# A minibinder against a CUE domain-containing protein

The starting design is a 94-residue helical minibinder that lays its third and fourth helices against a CUE domain-containing protein from Microbacteriaceae.

Target sequence, possibly a single domain of the protein: MTREVDDEDTIRQVVDRLQEKYPEVARQELESVAREEFHSLAGRPVRDYLSILTERAAKKRLKRDIKESS

Starting binder: PSPLARKAIKELRVILRRAKRALKNDRTPESLRKLIEALSKVIIKYRSVFTKEEINLRFMILASMMDDVLNDEVDKDDFEDIIRVLKIAIRSLQ

Predicted structure:
Amino acid sequence: MTREVDDEDTIRQVVDRLQEKYPEVARQELESVAREEFHSLAGRPVRDYLSILTERAAKKRLKRDIKESS
Amino acid sequence: PSPLARKAIKELRVILRRAKRALKNDRTPESLRKLIEALSKVIIKYRSVFTKEEINLRFMILASMMDDVLNDEVDKDDFEDIIRVLKIAIRSLQ
């Protein structure tokens, strides 16, 4: 219960930061990417570092997707 | 905090000041590489004051940043992220 709330707060914070960096990407897409990267990393014990790793992984994927759609 | 943890905090704060200066004045791949190297050495030197999980996650972040160095993709976010890692590490010892 507390774990699920902390996960959603982490994902929300990541999405907020991604939206600042990629205002042209729909928030729904940012949420989808952040959730996928977060769950790929889930089970690691330190949530603050997971937030950074999720954001970085999402950024690298979004940059690649943007380039390929140009 | 233990005497060893206090030493680790001192060395992390030196790197934190360097990282903040680089964010403002020197956002080059070389300056990021030097920060990654300095932080890696401190993590290894003081490994006993950190959990294994913390150490593993930090090195995953540093590897992601080194990937940016190697691919000529260093940007402002790399410096902001290493600053975040340093702040988290310091808080973990206080």
């Amino acid at each position: 219960m507390t774990r699920e709330v902390d996960d959603e707060d982490t994902i929300r914070q990541v999405v907020d930061r991604l939206q600042e960096k990629y205002p042209e990407v729909a928030r729904q897409e940012l949420e989808s990417v952040a959730r996928e990267e977060f769950h790929s990393l889930a089970g690691r014990p330190v949530r603050d570092y997971l937030s950074i790793l999720t954001e970085r992984a999402a950024k690298k994927r979004l940059k690649r997707d943007i380039k390929e759609s140009s | 905090p233990s005497p060893l943890a206090r030493k680790a905090i001192k060395e992390l704060r030196v790197i934190l000041r360097r990282a903040k200066r680089a964010l403002k004045n020197d956002r080059t791949p070389e300056s990021l590489r030097k920060l990654i190297e300095a932080l890696s050495k401190v993590i290894i030197k003081y490994r006993s004051v950190f959990t294994k999980e913390e150490i593993n996650l930090r090195f995953m972040i540093l590897a992601s940043m080194m990937d940016d160095v190697l691919n000529d993709e260093v940007d402002k976010d790399d410096f902001e992220d290493i600053i975040r890692v340093l702040k988290i590490a310091i808080r973990s010892l206080q």

Binder helix 3 runs from the target's R44–V46 loop across a hydrophobic patch formed by Y49, I52 and L53. Helix 4 borders the same patch, and acidic side chains on both helices meet a basic cluster on the target: K21, R56, K59 and K60.

Structures and binding outcomes alike are computer predictions of the interface, with nothing measured. Each step alters the parent sequence, meaning the best binder so far, and is compared with it.

## The hydrophobic patch and its charged border

Problem: Binder I61 nestles among target Y49, I52 and L53. Binder R84 touches target I52 and pairs with E55, but lies near the like-charged R17. What do I61T and R84A do together?

Solution: They bring a predicted loss, and the variant has no reliable placement on the target. A smaller, polar threonine may cover the patch poorly, and alanine cannot form a salt bridge, so either change could be responsible.

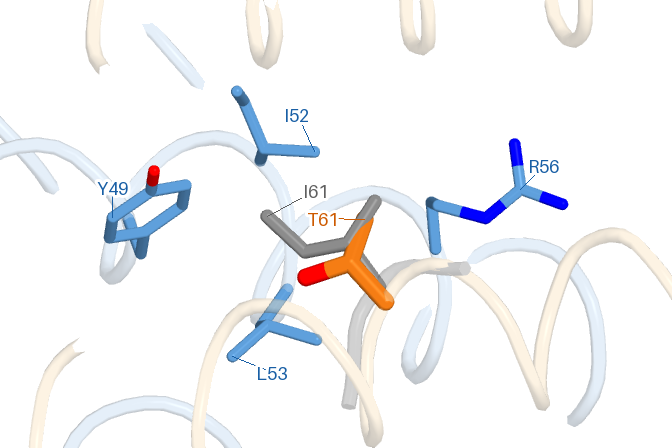
I61T beside target Y49, I52, L53 and R56, with the old side chain gray, the new one orange and target residues blue. Throughout, dashed lines are the polar contacts of just the one model drawn; the text counts only contacts that most of the models share.

Problem: Binder D77 forms salt bridges to target K21 and K59, while binder A89 grazes target Y49. How does D77P with A89R fare?

Solution: The pair is expected to hurt, and its binding geometry is uncertain. Proline removes a charge that complements the lysines, while arginine may be awkward to fit beside the patch.

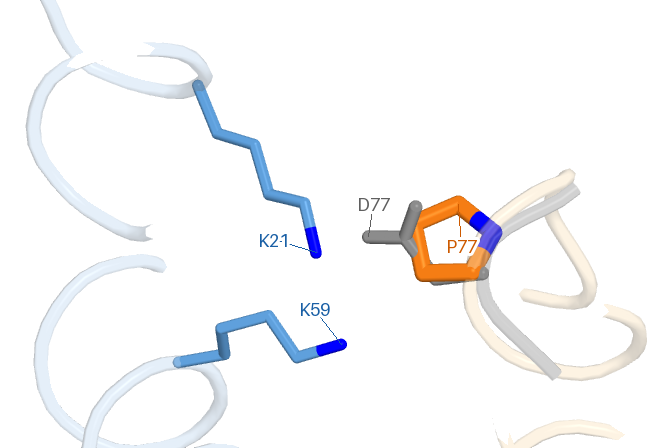
D77P with target K21 and K59.

Problem: Binder M65 and D75 only brush target R56 and K63, respectively. Binder D67 pairs with target K60, and binder V85 rests on target Y49. What follows from M65W, D67Y, D75W and V85W?

Solution: The predicted loss is large, with no dependable structure to inspect. So many aromatic rings may crowd the interface, and the binder also gives up acids facing a basic surface.

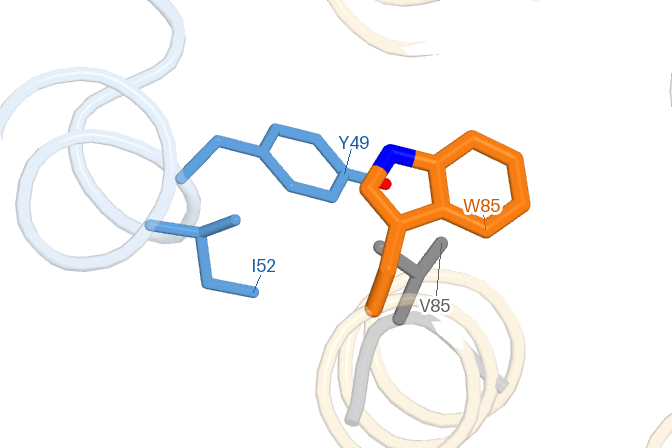
V85W beside target Y49 and I52.

Problem: Binder E53 touches target P45. Target Y49 is hydrogen-bonded by binder R58, contacted by V85 and grazed by A89. What comes of E53R, R58H, V85D and A89I?

Solution: This step is expected to hurt, and the new contacts cannot be established. Possible costs include a carboxylate against the hydrophobic patch and a positive charge near target R44.

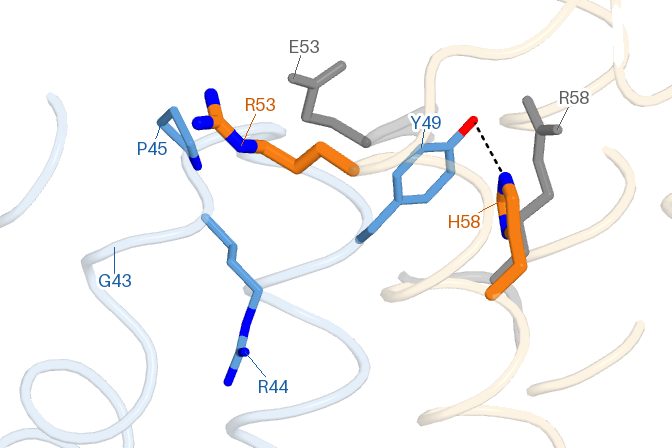
E53R and R58H with target G43, R44, P45 and Y49.

Problem: On helix 4, D77 pairs with target K21 and K59, D81 meets target I52 and R56, V85 touches target Y49, and I88 lies against target D48 and Y49. How do D77E, D81T, V85M and I88H compare?

Solution: Together they give a predicted loss and no trustworthy arrangement. Threonine cannot keep the salt bridge to target R56, which may matter, although the other changes could also contribute.

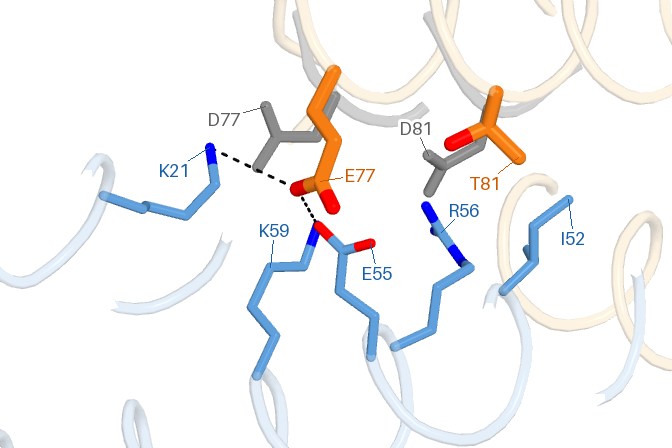
D77E and D81T among target K21, I52, E55, R56 and K59.

Problem: Binder D78 forms a salt bridge with target R56. What does D78Q do alone?

Solution: It is expected to hurt, so the starting design remains the parent sequence. The variant's placement is unresolved, but the result suggests that a neutral amide is a poor substitute for a carboxylate beside this arginine.

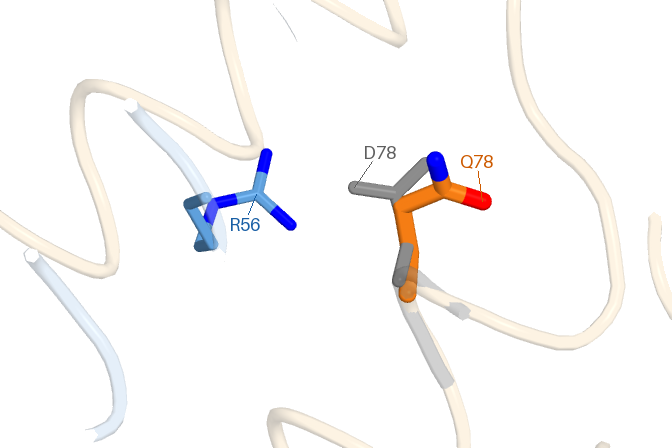
D78Q next to target R56.

## The target loop and the basic cluster

Problem: Binder L57 lies against target R44, V46 and Y49. What is the effect of L57Q?

Solution: The change yields a predicted gain and enters the parent sequence. Q57 contacts target P45, V46, Y49 and L53 and hydrogen-bonds to the V46 backbone. Glutamine probably suits this boundary because its stem can rest against the patch while its amide satisfies an exposed backbone group.

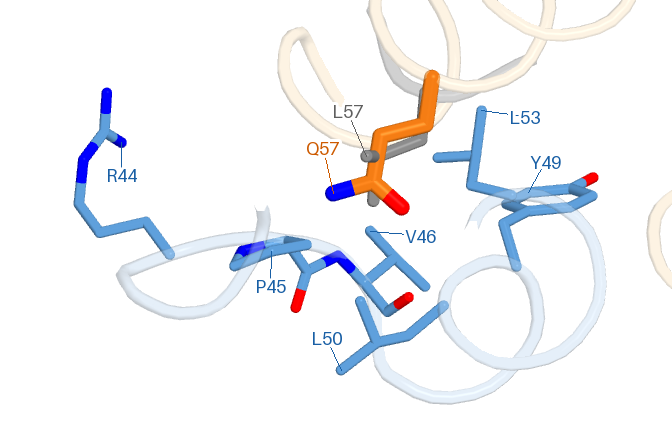
L57Q among target R44, P45, V46, Y49, L50 and L53.

Problem: Binder K20, on helix 1, has no lasting target contact, while binder D75, in a loop, now pairs with target K59 and K63. Where do K20Q and D75E lead?

Solution: They are expected to help, and both are kept. E75 bridges to target K21 and K63, while Q20 still makes no steady contact. Binder R84 gains a hydrogen bond to target S51, and binder D77 loses its packing against target K21. Glutamate's longer reach may suit the lysines, though removing a positive charge at position 20 could also contribute.

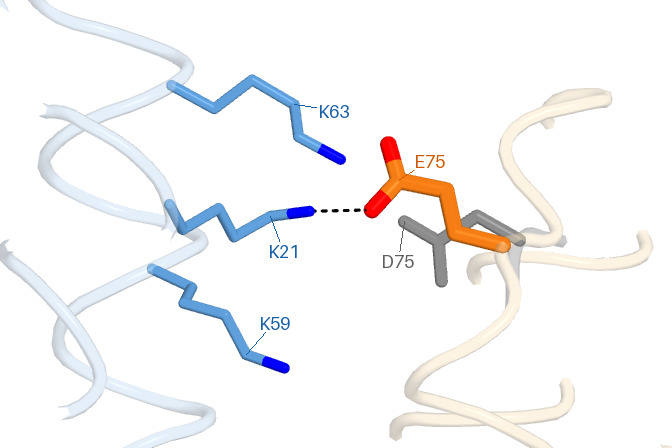
D75E with target K21, K59 and K63.

Problem: Binder E53 now pairs with target R44 and touches P45 and V46. Binder R58 leans on target Y49 and hydrogen-bonds to it. What happens with E53D and R58M?

Solution: The result is a predicted loss, leaving the parent sequence as it is. D53 only skims target V46, and M58 touches target Y49 without a hydrogen bond. Binder E54 gains contact with that tyrosine, but binder Q57 and R84 lose their hydrogen bonds to target V46 and S51. This particular combination seems to loosen the hold on the loop.

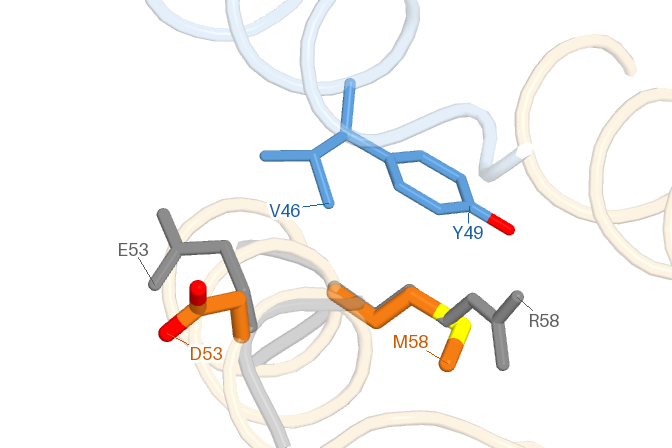
E53D and R58M near target V46 and Y49, with the old binder laid onto the new pose.

Problem: Binder Q57 hydrogen-bonds to the target's V46 backbone. Binder D68, D77 and D81 form salt bridges across the basic cluster, and D81 also touches target I52. How do Q57V, D68W, D77E and D81L fare?

Solution: They are expected to hurt badly, and no credible complex emerges. Valine has no side-chain amide to offer the loop, and tryptophan and leucine put hydrophobic bulk among charges, but their separate effects are unknown.

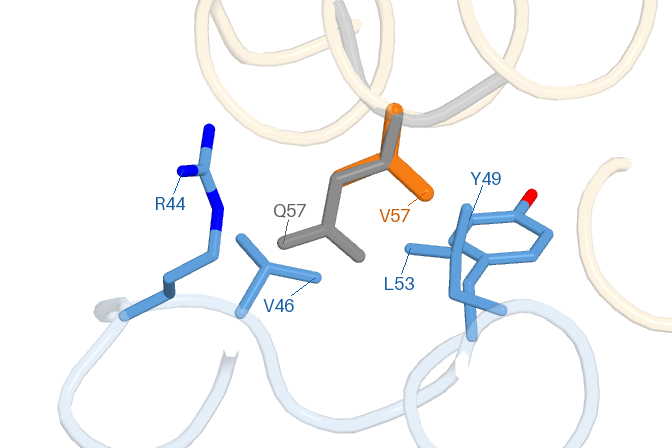
Q57V near target R44, V46, Y49 and L53, with the variant laid onto the earlier design's pose.

Problem: Binder N56 makes only glancing contact with target R44. What does N56E do?

Solution: Predicted binding is essentially unchanged, and the change is not kept. E56 forms a salt bridge with target R44, which binder Q57 and M60 now also touch. However, binder E53 loses its own bridge to that arginine and its contact with target V46, so one interaction apparently replaces another.

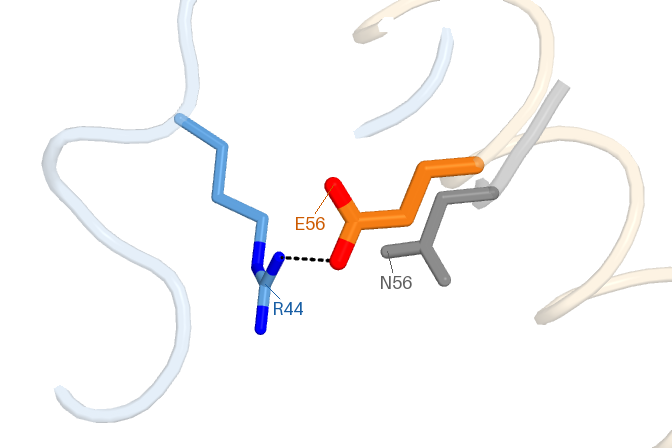
N56E beside target R44.

Problem: Binder T51 grazes target V46, and binder E53 engages target R44, P45 and V46. Binder E54 touches target V46 near the like-charged D48, while binder D68 pairs with target R56 and K60. What results from T51P, E53D, E54A and D68N?

Solution: This step gives a predicted gain, and all four changes carry forward. P51 and A54 sit against target V46. D53 keeps the glutamate's contacts and adds a hydrogen bond to the V46 backbone, while N68 merely brushes target R56. Binder Q57 shifts its packing from target V46 to R44, and binder M65 replaces S64 in packing against target R56. A closer fit to the loop and less repulsion from target D48 may outweigh the lost salt bridges, though no single change can take the credit.

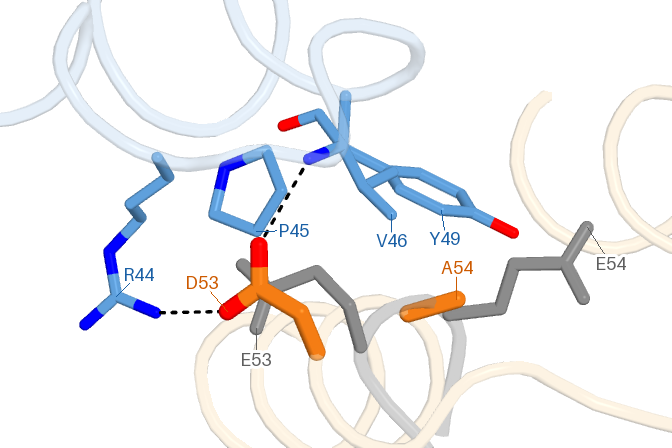
E53D and E54A with target R44, P45, V46 and Y49.

Problem: Binder D53 now pairs with target R44, touches P45 and V46, and bonds to the V46 backbone. How does D53S compare?

Solution: A large predicted loss follows, so aspartate stays. Serine retains only the contact with target P45. Binder A54 and Q57 lose their packing against target V46 and R44, although binder S64 regains its own against target R56. The carboxylate probably anchors this end of helix 3.

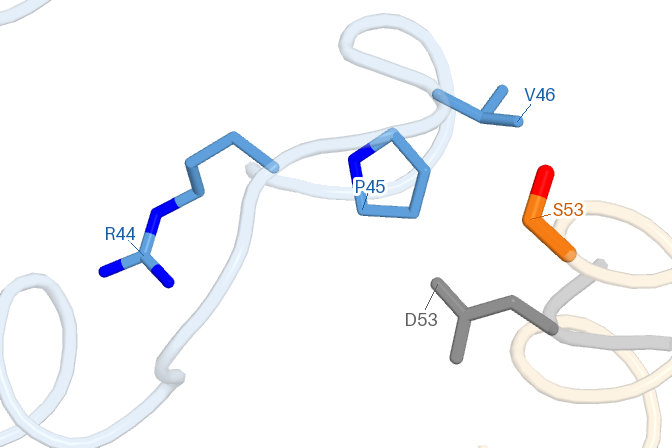
D53S beside target R44, P45 and V46.

## Around target Y49 and the neighboring loop

Problem: Binder I88 rests against target D48 and Y49. What does I88M do?

Solution: It is expected to hurt greatly and is dropped. M88 touches the same residues, and binder S64 settles against target R56, but binder D53, A54 and Q57 each lose an interaction with the target loop. The local contacts do not explain this outcome. Perhaps branched isoleucine positions the helices better than flexible methionine.

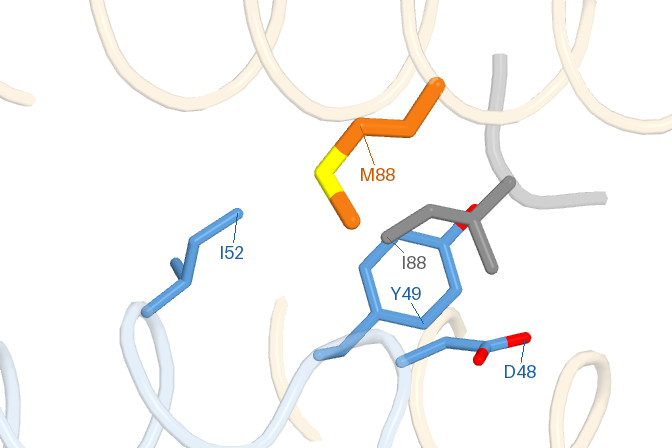
I88M with target D48, Y49 and I52.

Problem: Binder D53 holds the target's R44–V46 loop, whereas binder E80 has no consistent target partner. What comes of D53P with E80D?

Solution: The pair produces a large predicted loss. P53 scarcely reaches target R44, and D80 remains unengaged. Binder A54, Q57 and M65 lose packing contacts, while S64 gains contact with target R56. As with serine, the missing carboxylate at position 53 is the likely cause, though E80D is not tested separately.

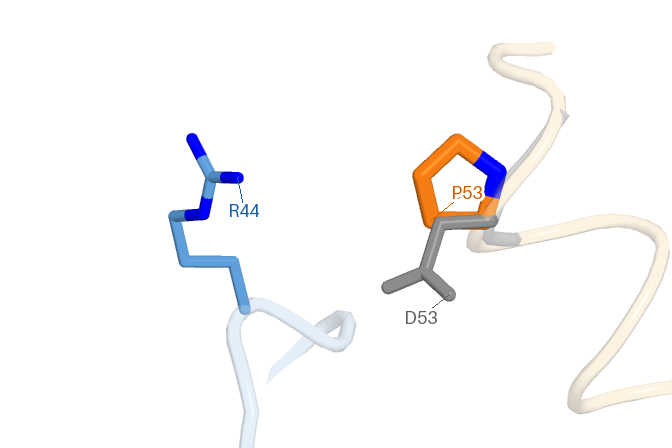
D53P near target R44, with the old binder laid onto the new pose.

Problem: Binder R58 lies against target Y49 and hydrogen-bonds to it. What does R58M do on its own?

Solution: It is expected to help and is kept. M58 stays against the tyrosine without the hydrogen bond. Binder R84 gains contact with target R17, binder D77 is no longer close to the like-charged target E55, and binder V85 loses contact with target Y49. A nonpolar side chain may suit the ring once the loop is securely held, which could explain why the same change was part of a predicted loss in an earlier parent sequence.

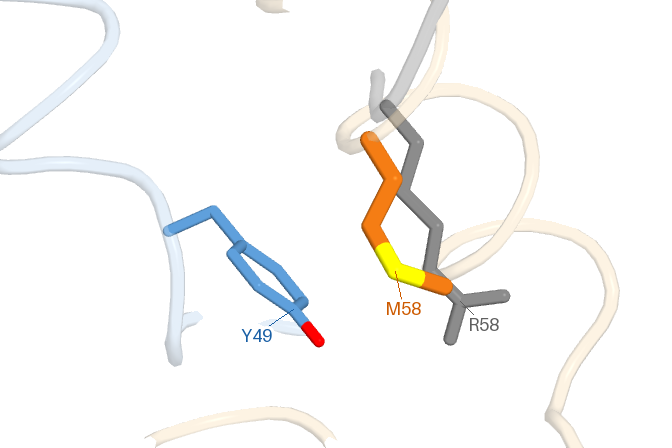
R58M against target Y49.

## The interface as a whole

The best design carries K20Q, T51P, E53D, E54A, L57Q, R58M, D68N and D75E. It shows a large predicted gain over the start and has a confidently modelled interface.

Final binder: PSPLARKAIKELRVILRRAQRALKNDRTPESLRKLIEALSKVIIKYRSVFPKDAINQMFMILASMMDNVLNDEVEKDDFEDIIRVLKIAIRSLQ

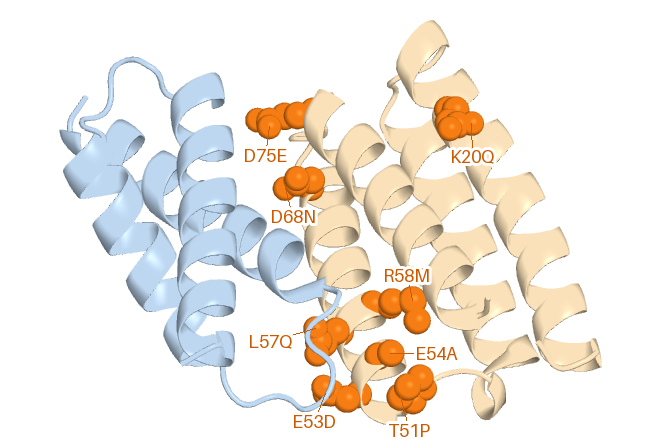
The final complex, with the target pale blue, the binder pale orange and side chains that differ from the start as orange spheres.

At the target's R44–V46 loop, the predictions favor polar side chains that reach the backbone: aspartate at binder position 53, which also pairs with the arginine, and glutamine at 57. Compact proline at 51 and alanine at 54 fit alongside, although they are tested only within a group. An extra acid at 56 brings no predicted benefit.

Over the target's Y49, I52 and L53, the favored binder surface is nonpolar, made of M58, M60, I61 and I88. Shape appears to matter at 88, and the benefit of methionine at 58 may depend on its neighbors. Facing the basic cluster, the predictions favor acids at binder positions 75, 77, 78 and 81, with the most direct evidence for D78. The acid at 68 can be given up, at least alongside the changes near the loop.

The predictions argue against serine or proline at binder position 53, glutamine at 78 and methionine at 88. With less certainty about individual changes, they also disfavor combinations that make positions 61 or 85 polar, or that replace acids facing the basic cluster with bulky hydrophobic side chains.